The target is a PD-(D/E)XK endonuclease-like domain-containing protein from a Gammaproteobacteria bacterium, and the sequence shown may be only one domain of it. The binder is a nanobody, a single antibody domain that reaches its target mainly through three loops, CDR1 to CDR3. Everything here, structures and rankings alike, was computed; nothing was measured in an assay.

Target sequence: MRSVVIDRCFVDEAGTRWVIDYKTSRHEGGSLESFLEQEMQRYQGQLAGYVALGRALGPQPVRAALYFPLLGAFRELS

Starting nanobody sequence: QVQLQESGGGLVQPGGSLRLSCAASGTTISTNAMGWYRQAPGKERELVASIFPGVFIDYAESVEGRFTISRDNVKNTLYLQMNSLKPEDTAMYYCRDLQTMSWGQGTQVTVSS

Folding the sequences together gives this model.
Amino acid sequence: MRSVVIDRCFVDEAGTRWVIDYKTSRHEGGSLESFLEQEMQRYQGQLAGYVALGRALGPQPVRAALYFPLLGAFRELS
Amino acid sequence: QVQLQESGGGLVQPGGSLRLSCAASGTTISTNAMGWYRQAPGKERELVASIFPGVFIDYAESVEGRFTISRDNVKNTLYLQMNSLKPEDTAMYYCRDLQTMSWGQGTQVTVSS
Repeated sequence: MRSVVIDRCFVDEAGTRWVIDYKTSRHEGGSLESFLEQEMQRYQGQLAGYVALGRALGPQPVRAALYFPLLGAFRELS
Repeated sequence: QVQLQESGGGLVQPGGSLRLSCAASGTTISTNAMGWYRQAPGKERELVASIFPGVFIDYAESVEGRFTISRDNVKNTLYLQMNSLKPEDTAMYYCRDLQTMSWGQGTQVTVSS
């Protein structure tokens, strides 16, 4: 399995800055829920870094998420 | 409980247009990442279009410029406007809530001369 990271960063109409990290994972062993939990743990530090950078740029709320287009899943960092 | 109900599919000639609708209950379309997927016989489901919180939109390369995803927050409904339809667009089309991972039942689109 190969993963490709594609970042999207934008500000929505409400003024929230989104940072979305694309993951192209195609296959998982075991449950999809368990796989997504592991991926969130794996990239938590990277996403937290993006949130911290976004907050340093201004007062806008910053939200970050992983998006898995091939799995049809979107998981926000809480 | 999330429920997604697609409608608007049908038989259409090449070059024609259809608008698909996905009525949602148990979830709020405006706050969730949503997507349209399609599956042709013998193939895997593939992404057609996604719309994220904050109106960011992503399209599969094969439909960009021809299809438009949108939503109506008052009606809690997701749409897919499909223009310039081609035979290769023939598939069952599914609405998906990308956060709850819920699927609709699908609506058939058939593009045939």

Numbering ran sequentially along each chain. The site on the target was largely strand surface, rich in aromatic side chains: Phe10, Trp18, Tyr22, Tyr67 and Phe74, with Ile20 among them. Arg8 and Asp12 added charge, a helix offered Leu32, Glu33 and Leu36, and a loop brought Pro69 and Leu71.

In the starting model, the binder's CDR2 covered the aromatic patch with Phe52, Pro53 and Phe56, while Ser50 and Asp58 hydrogen-bonded to target Tyr67 and Tyr22. In CDR3, Leu98 paired backbone to backbone with target Phe74, and Met101 reached the helix. Each trial below was compared with the parent sequence, meaning the best design so far.

## Trial 1: Phe52→Arg + Phe56→Glu

This double swap in CDR2 ranked worse than the parent sequence in the prediction, and the parent stayed. Phe52 had packed against target Ile20, Tyr22, Tyr67 and Phe74, and Phe56 against Arg8 and Phe10. The model gave no trustworthy placement for the new pair, so there were no new contacts to read. A likely reason is that charged side chains replaced two aromatic ones over a mostly greasy surface, though the pair can't be split.

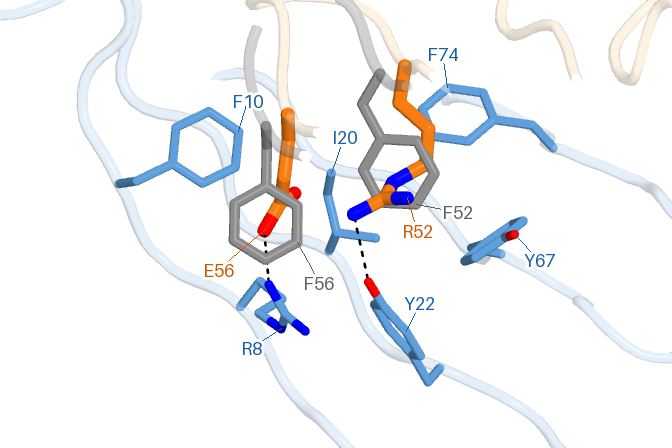
Phe52→Arg + Phe56→Glu, with the old side chains in gray, the new ones in orange and target residues including Arg8, Phe10, Tyr22, Tyr67 and Phe74 in blue. These views use one predicted model apiece and draw its polar contacts as dashes; the text goes by what most predictions agree on, which may be fewer bonds.

## Trial 2: Pro53→Tyr + Asp58→Val

With both CDR2 swaps in place, the design came out behind in the prediction, so the parent sequence was unchanged. Tyr53 looked busy: it packed on target Phe10, Asp12 and Trp18 and hydrogen-bonded to Asp12, though Pro53's contact with Phe74 was gone. At 58, Asp had hydrogen-bonded to target Tyr22, whereas Val only grazed its surroundings. Valine's side chain cannot hydrogen-bond, which may have outweighed the gains at 53.

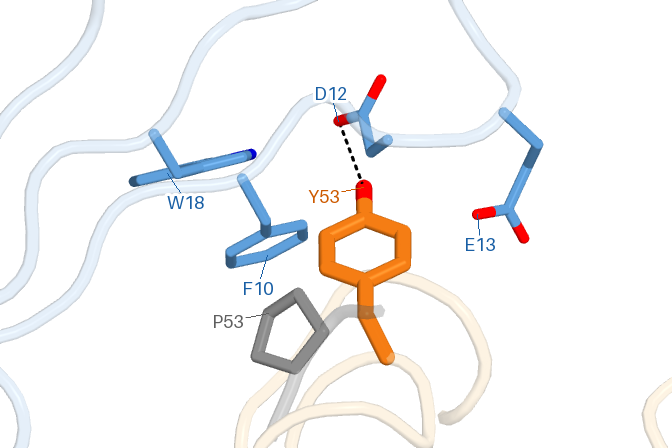
Pro53→Tyr, with the old binder laid onto the new pose, near target Phe10, Asp12, Glu13 and Trp18.

## Trial 3: Phe52→Trp + Asp58→Tyr

Here the prediction ranked the variant far worse, and the parent sequence was kept. Phe52 had sat among target Ile20, Tyr22, Tyr67 and Phe74, with Asp58 hydrogen-bonded to Tyr22. No reliable arrangement emerged for the replacements. Both new side chains were bulkier than the old, so crowding is a reasonable guess, but the result doesn't say which swap mattered more.

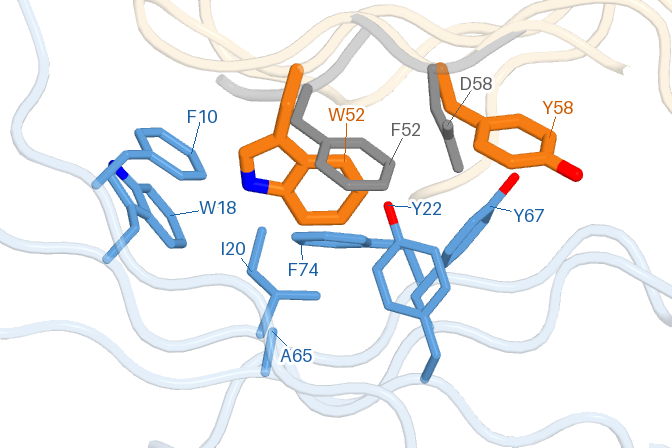
Phe52→Trp + Asp58→Tyr, with the variant laid onto the earlier design's pose, near target residues including Trp18, Tyr22, Tyr67 and Phe74.

## Trial 4: Phe52→Trp + Met101→Arg

The combination ranked far worse by prediction; the parent sequence carried on. Trp returned at 52, this time beside a change in CDR3, where Met101 had packed on target Leu32 and Leu36. Again the model could not place the interface dependably. Arg put a positive charge where a greasy side chain had faced two leucines, a plausible cost, but one that can't be separated from the Trp.

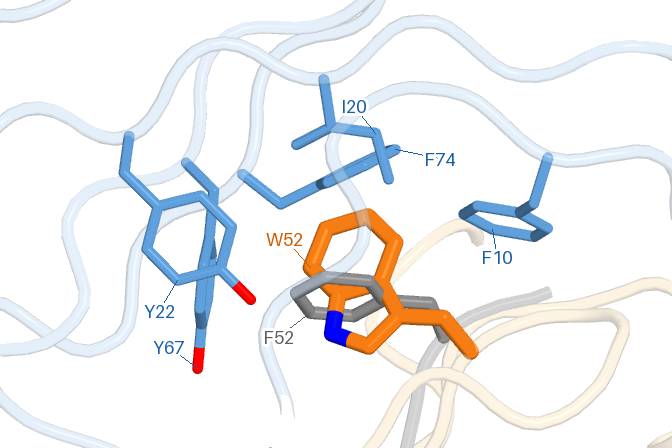
Phe52→Trp, near target Phe10, Ile20, Tyr22, Tyr67 and Phe74.

## Trial 5: Gly54→Ser + Gln99→Asn

This pair, one swap in CDR2 and one in CDR3, ranked better in the prediction and became the new parent sequence. Gly54 had only brushed target Asp12; Ser54 packed on Phe10, Asp12 and Trp18. Asn99 gave up Gln99's packing on Phe74 but kept its backbone hydrogen bond to target Arg75. Nearby, Asp58 moved its hydrogen bond from Tyr22 to Tyr67. The added contacts at 54 may have helped, but the trial could not say which swap earned the gain.

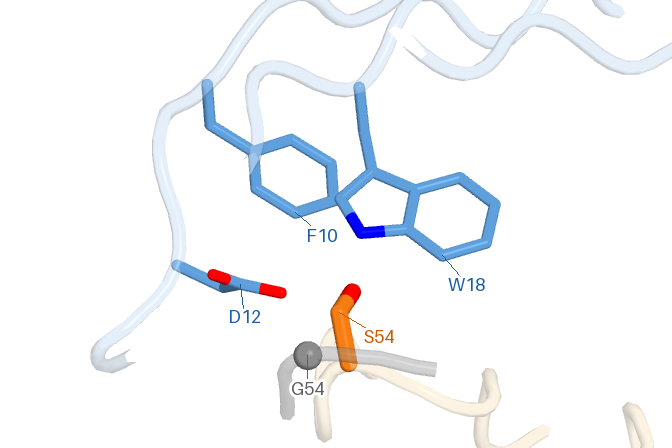
Gly54→Ser, near target Phe10, Asp12 and Trp18.

## Trial 6: Ser50→Pro

Tested alone, this CDR2 swap came out behind in the prediction, and the parent sequence held. Ser50 had both hydrogen-bonded to target Tyr67 and packed on it; Pro50 kept only the packing. Asp58 turned to a salt bridge with target Arg8 and a hydrogen bond to Tyr22, which evidently did not make up the difference. The simplest inference is the loss of serine's hydroxyl, since proline's side chain has no polar group.

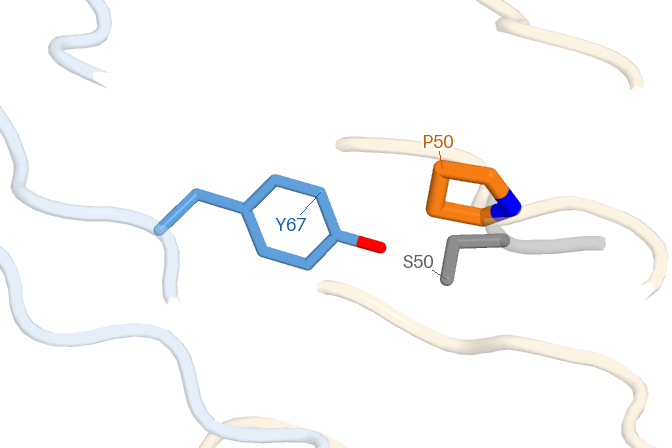
Ser50→Pro, near target Tyr67.

## Trial 7: Pro53→Tyr + Leu98→Phe

Together these swaps ranked far worse in the prediction, leaving the parent sequence in place. Pro53 had packed on target Trp18 and Phe74. Leu98, in CDR3, had lain against Tyr67, Gly72, Ala73 and Phe74 while its backbone paired with Phe74. The variant's interface could not be modelled with any assurance. Two larger aromatic rings may have been hard to fit, but neither swap can be singled out.

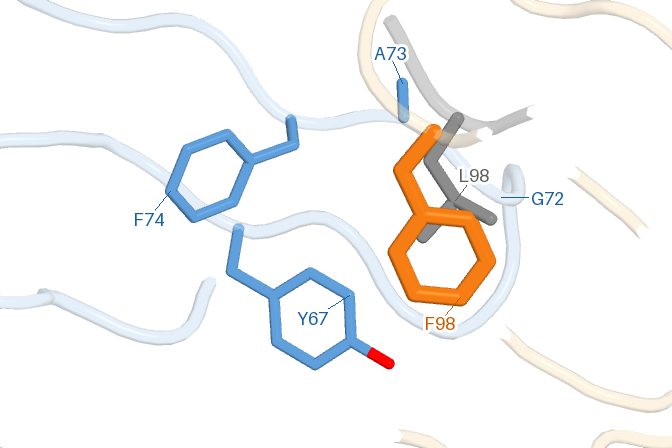
Leu98→Phe, near target Tyr67, Gly72, Ala73 and Phe74.

## Trial 8: Phe56→Glu + Arg96→Leu

Swapping these two residues, one in CDR2 and one in CDR3, gave a design that ranked worse in the prediction, so the parent sequence remained. Glu56 did what its charge suggests, forming a salt bridge with target Arg8 while still touching Phe10. Leu96 still packed on Gly72 but lost Arg96's side-chain hydrogen bonds to the backbone of Leu71 and Gly72. Leucine cannot replace those bonds, which may be why the new salt bridge was not enough.

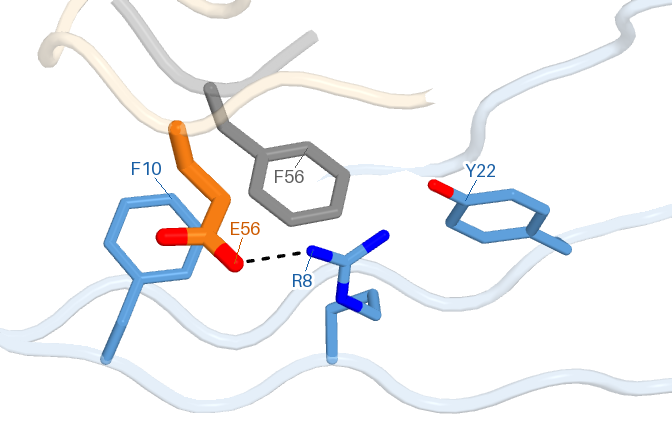
Phe56→Glu, near target Arg8, Phe10 and Tyr22.

## Trial 9: Met101→Leu

This single CDR3 swap came out ahead in the prediction and was carried into the parent sequence. Met101 had packed on target Leu32, Glu33 and Leu36; Leu101 kept all three and added Ala73. Arg96 lost its packing on Gly72 along the way. One greasy side chain had replaced another, and the slightly wider contact with the helix and neighboring strand probably contributed.

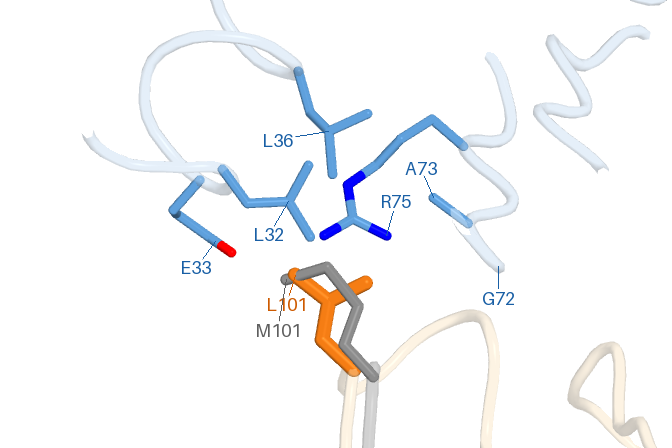
Met101→Leu, near target residues including Leu32, Glu33, Leu36 and Ala73.

## Trial 10: Phe52→Gly

On its own, this swap ranked worse in the prediction, and the parent sequence stood. Phe52 had packed on target Ile20, Tyr67 and Phe74, while Gly52 made no lasting contact. Binder Phe56 shifted to touch Ile20, Tyr22 and Tyr67, a partial repair at best. Glycine has no side chain to cover the greasy patch, the likeliest reason for the drop.

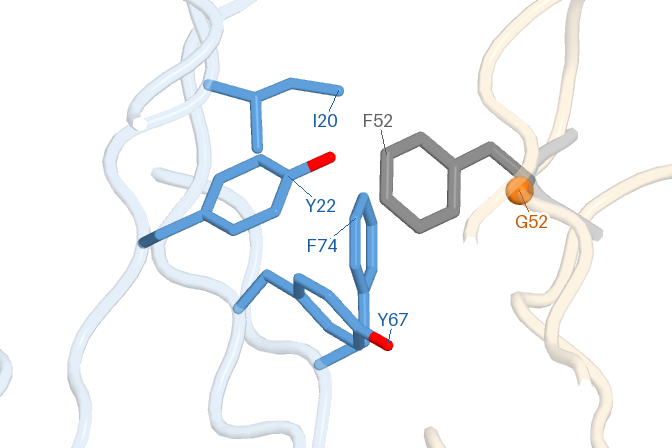
Phe52→Gly, near target Ile20, Tyr22, Tyr67 and Phe74.

## Trial 11: Asn99→Gly + Leu101→Phe

The CDR3 pair ranked far worse according to the prediction; the parent sequence did not change. Asn99 had held target Arg75 through a backbone hydrogen bond, and Leu101 had packed on Leu32, Glu33, Leu36 and Ala73. With both replaced, the model offered no dependable interface. Phenylalanine's extra bulk at 101 is one possible cause, but glycine at 99 could equally have contributed.

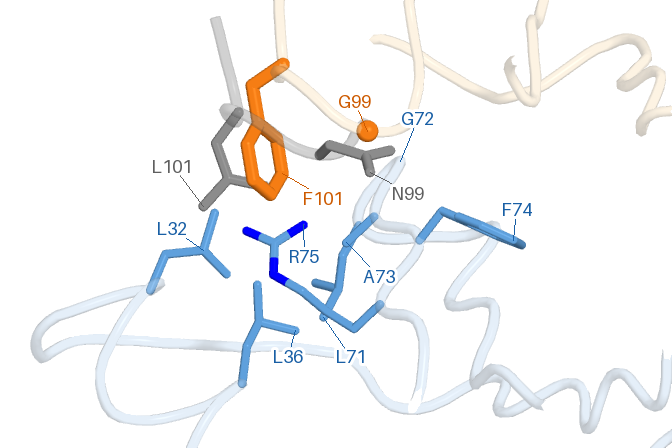
Asn99→Gly + Leu101→Phe, near target residues including Leu32, Leu36, Ala73, Phe74 and Arg75.

## Trial 12: Ser50→Asp + Phe52→Gln

Both swaps made CDR2 more polar, and the design came out far behind in the prediction, so the parent sequence was retained. Asp50 kept the hydrogen bond to target Tyr67 but not the packing. Gln52 gained a hydrogen bond to Tyr22 while losing Phe52's contacts with Ile20, Tyr67 and Phe74. Framework residue Tyr37 also lost its hold on Pro69 and Gly72. Trading greasy contact for polarity looks like a poor exchange here, although the swaps were not separated.

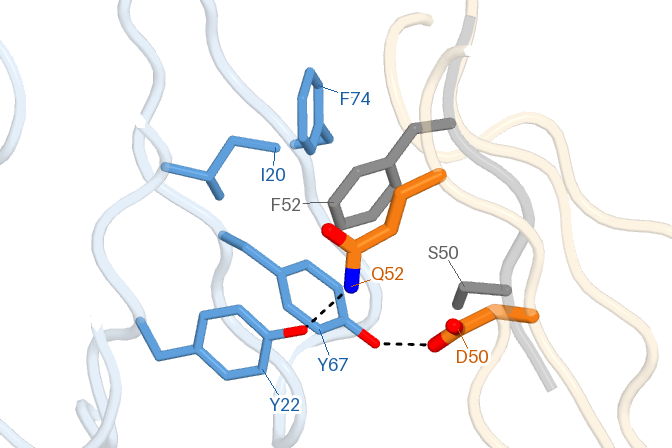
Ser50→Asp + Phe52→Gln, near target Ile20, Tyr22, Tyr67 and Phe74.

## Trial 13: Phe56→Ala + Leu98→His

The two swaps together ranked worse in the prediction, and the parent sequence went forward as it was. Ala56 still reached target Phe10 but no longer Arg8. His98 kept Leu98's packing and the backbone pairing with Phe74, but not a further backbone hydrogen bond to Arg75. The small alanine covered less surface, a probable part of the cost; histidine's share is unknown.

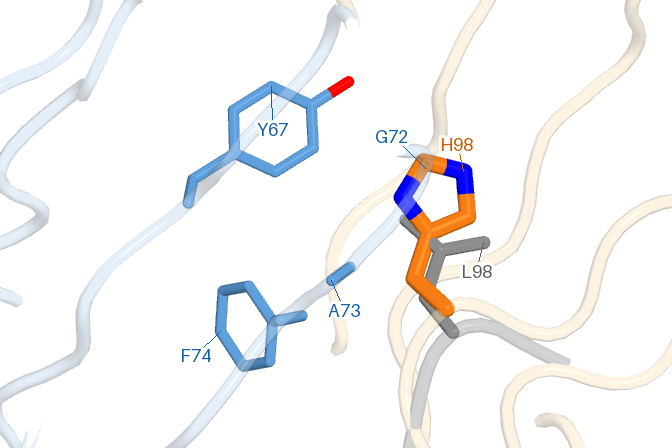
Leu98→His, near target Tyr67, Gly72, Ala73 and Phe74.

## Trial 14: Leu98→Met

This lone CDR3 swap ranked about level with the parent sequence in the prediction, which was therefore kept. Met98 still packed on target Tyr67, Gly72 and Ala73 and preserved the backbone pairing with Phe74, though it lost side-chain packing on Phe74 and the backbone bond to Arg75. Asp58 returned from Tyr67 to Tyr22. Leucine and methionine are both greasy and similar in size, which fits the near tie.

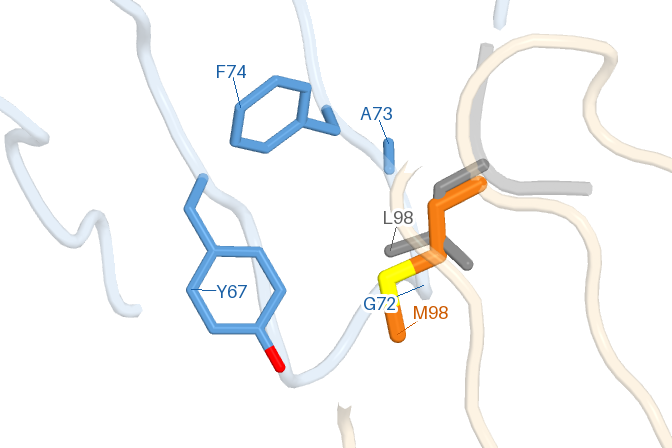
Leu98→Met, near target Tyr67, Gly72, Ala73 and Phe74.

## Trial 15: Ser50→Lys + Leu98→Ile

The prediction placed this pair far behind, and the parent sequence survived intact. Ser50 had hydrogen-bonded to and packed on target Tyr67; Leu98 had packed along the strand from Gly72 to Phe74. No believable placement came back for either replacement. Lysine brought length and positive charge to a spot held by a small side chain, a likely problem, but isoleucine's part remains open.

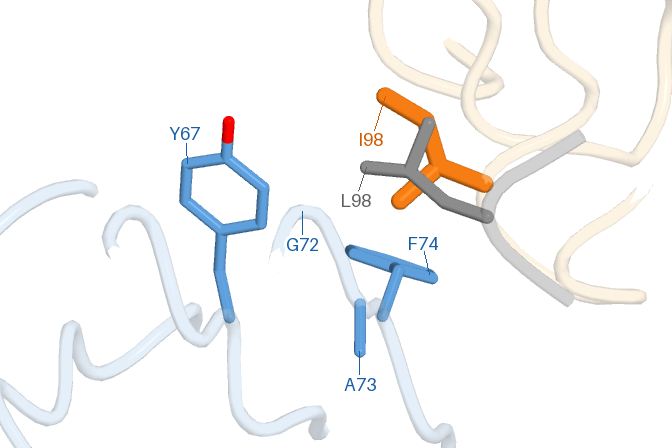
Leu98→Ile, near target Tyr67, Gly72, Ala73 and Phe74.

## Trial 16: Ser54→Gly + Val55→Gly

With two neighboring CDR2 positions turned to glycine, the design ranked better in the prediction and became the parent sequence. Ser54's packing on target Phe10, Asp12 and Trp18 shrank to a light touch. Val55 had made no steady contact, and neither did Gly55. Phe52 regained Tyr22, but that small change hardly accounts for the result, and the contacts don't show which glycine helped.

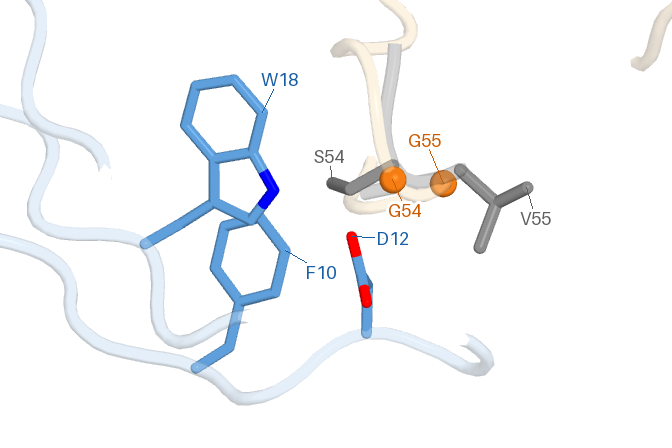
Ser54→Gly + Val55→Gly, near target Phe10, Asp12 and Trp18.

## Trial 17: Leu98→Met

Tried again on the newer background, this swap made next to no difference to the predicted ranking, and the parent sequence stayed. Met98 packed on target Tyr67, Gly72 and Ala73, lost Phe74's side-chain contact, kept the backbone pairing with Phe74 and gained a backbone hydrogen bond to Arg75. As before, the likeness of the two greasy side chains is the natural explanation.

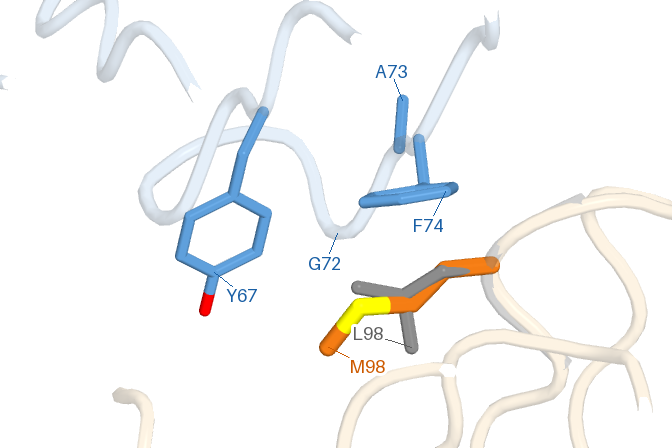
Leu98→Met, near target Tyr67, Gly72, Ala73 and Phe74.

## Trial 18: Ser50→Trp + Phe56→Val

This CDR2 pair ranked far worse in the prediction, so the parent sequence was untouched. Trp50 still packed on target Tyr67 but lost serine's hydrogen bond to it, and Val56 kept Phe10 while losing Arg8. Tyr37 let go of Pro69 and Gly72, and a new Asp58 salt bridge with Arg8 did not compensate. Tryptophan's bulk in a small residue's place may have pushed the binder out of position, but the trial didn't isolate it.

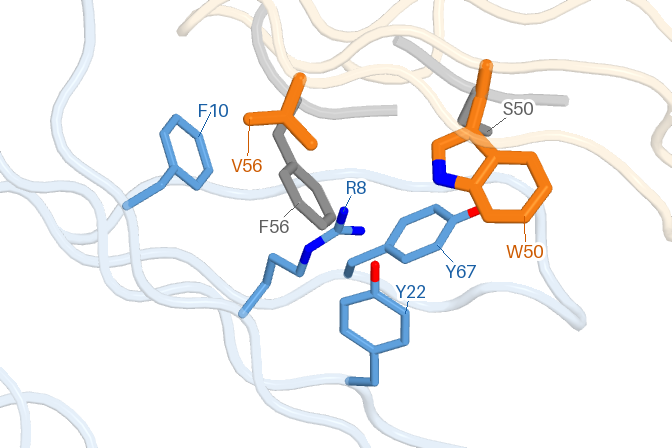
Ser50→Trp + Phe56→Val, near target Arg8, Phe10, Tyr22 and Tyr67.

## Trial 19: Phe52→Asn

Made alone, this swap came out behind in the prediction, and the parent sequence was kept. Asn52 touched only target Phe74, where Phe52 had also covered Ile20, Tyr22 and Tyr67. Asp58 formed a salt bridge with Arg8 and a hydrogen bond to Tyr22, yet the ranking still fell. A small polar side chain is a weak substitute for an aromatic ring on this patch.

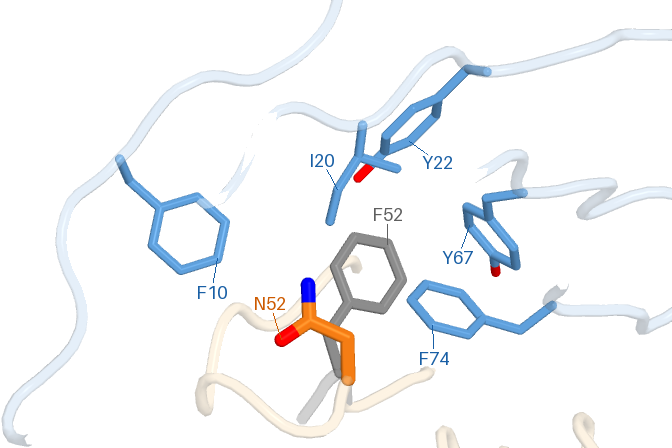
Phe52→Asn, near target Phe10, Ile20, Tyr22, Tyr67 and Phe74.

## The best design

The best design overall was the parent sequence set in trial 16. It differed from the start by Val55→Gly, Gln99→Asn and Met101→Leu, with position 54 back to glycine, and it ranked far better than the start in the prediction.

Final nanobody sequence: QVQLQESGGGLVQPGGSLRLSCAASGTTISTNAMGWYRQAPGKERELVASIFPGGFIDYAESVEGRFTISRDNVKNTLYLQMNSLKPEDTAMYYCRDLNTLSWGQGTQVTVSS

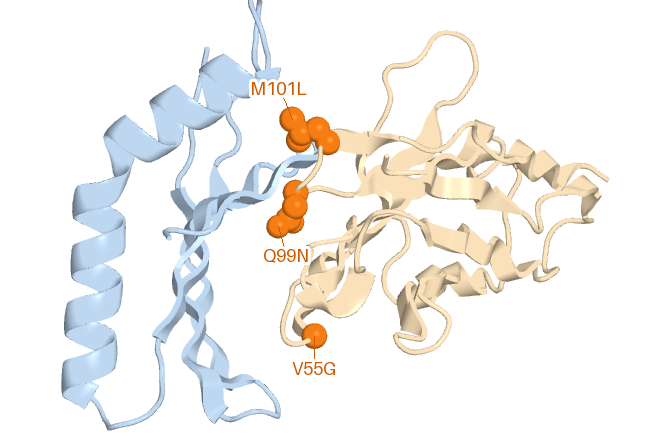
The whole final complex, with the target in pale blue, the binder in pale orange and the side chains that differ from the start as orange spheres.

## What this target wants from a binder

The predictions favor an aromatic anchor at binder position 52, facing target Ile20, Tyr22, Tyr67 and Phe74. Phe was the best residue tried: Gly and Asn each fell behind alone, and Arg, Trp and Gln did so in pairs. Phe56, over Arg8 and Phe10, also seems worth keeping, since Glu, Ala and Val all appeared in losing pairs.

Position 50 suits a small side chain that can hydrogen-bond to Tyr67. Pro lost alone, and Asp, Lys and Trp lost in company. Asp58 and Arg96 look useful for their polar contacts, and Pro53 for its packing, but their replacements were tested only in pairs.

In CDR3, position 98 wants a flexible, greasy side chain beside the strand. Leu and Met were nearly equal; Phe, His and Ile carry a weaker warning, having been tested only in pairs. At 101, Leu was predicted to beat Met against the helix, while Phe and Arg sat in losing pairs. Asn99 and Gly55 each arrived in an improving pair, so their own value is unproven. Position 54 gives no clear preference, as Ser and Gly both came in with gains.

The broad caution is against giving up greasy cover for charge or polarity. New salt bridges to Arg8 and hydrogen bonds to Tyr22 appeared in several variants that still ranked worse, so a new polar contact is no promise of a better design.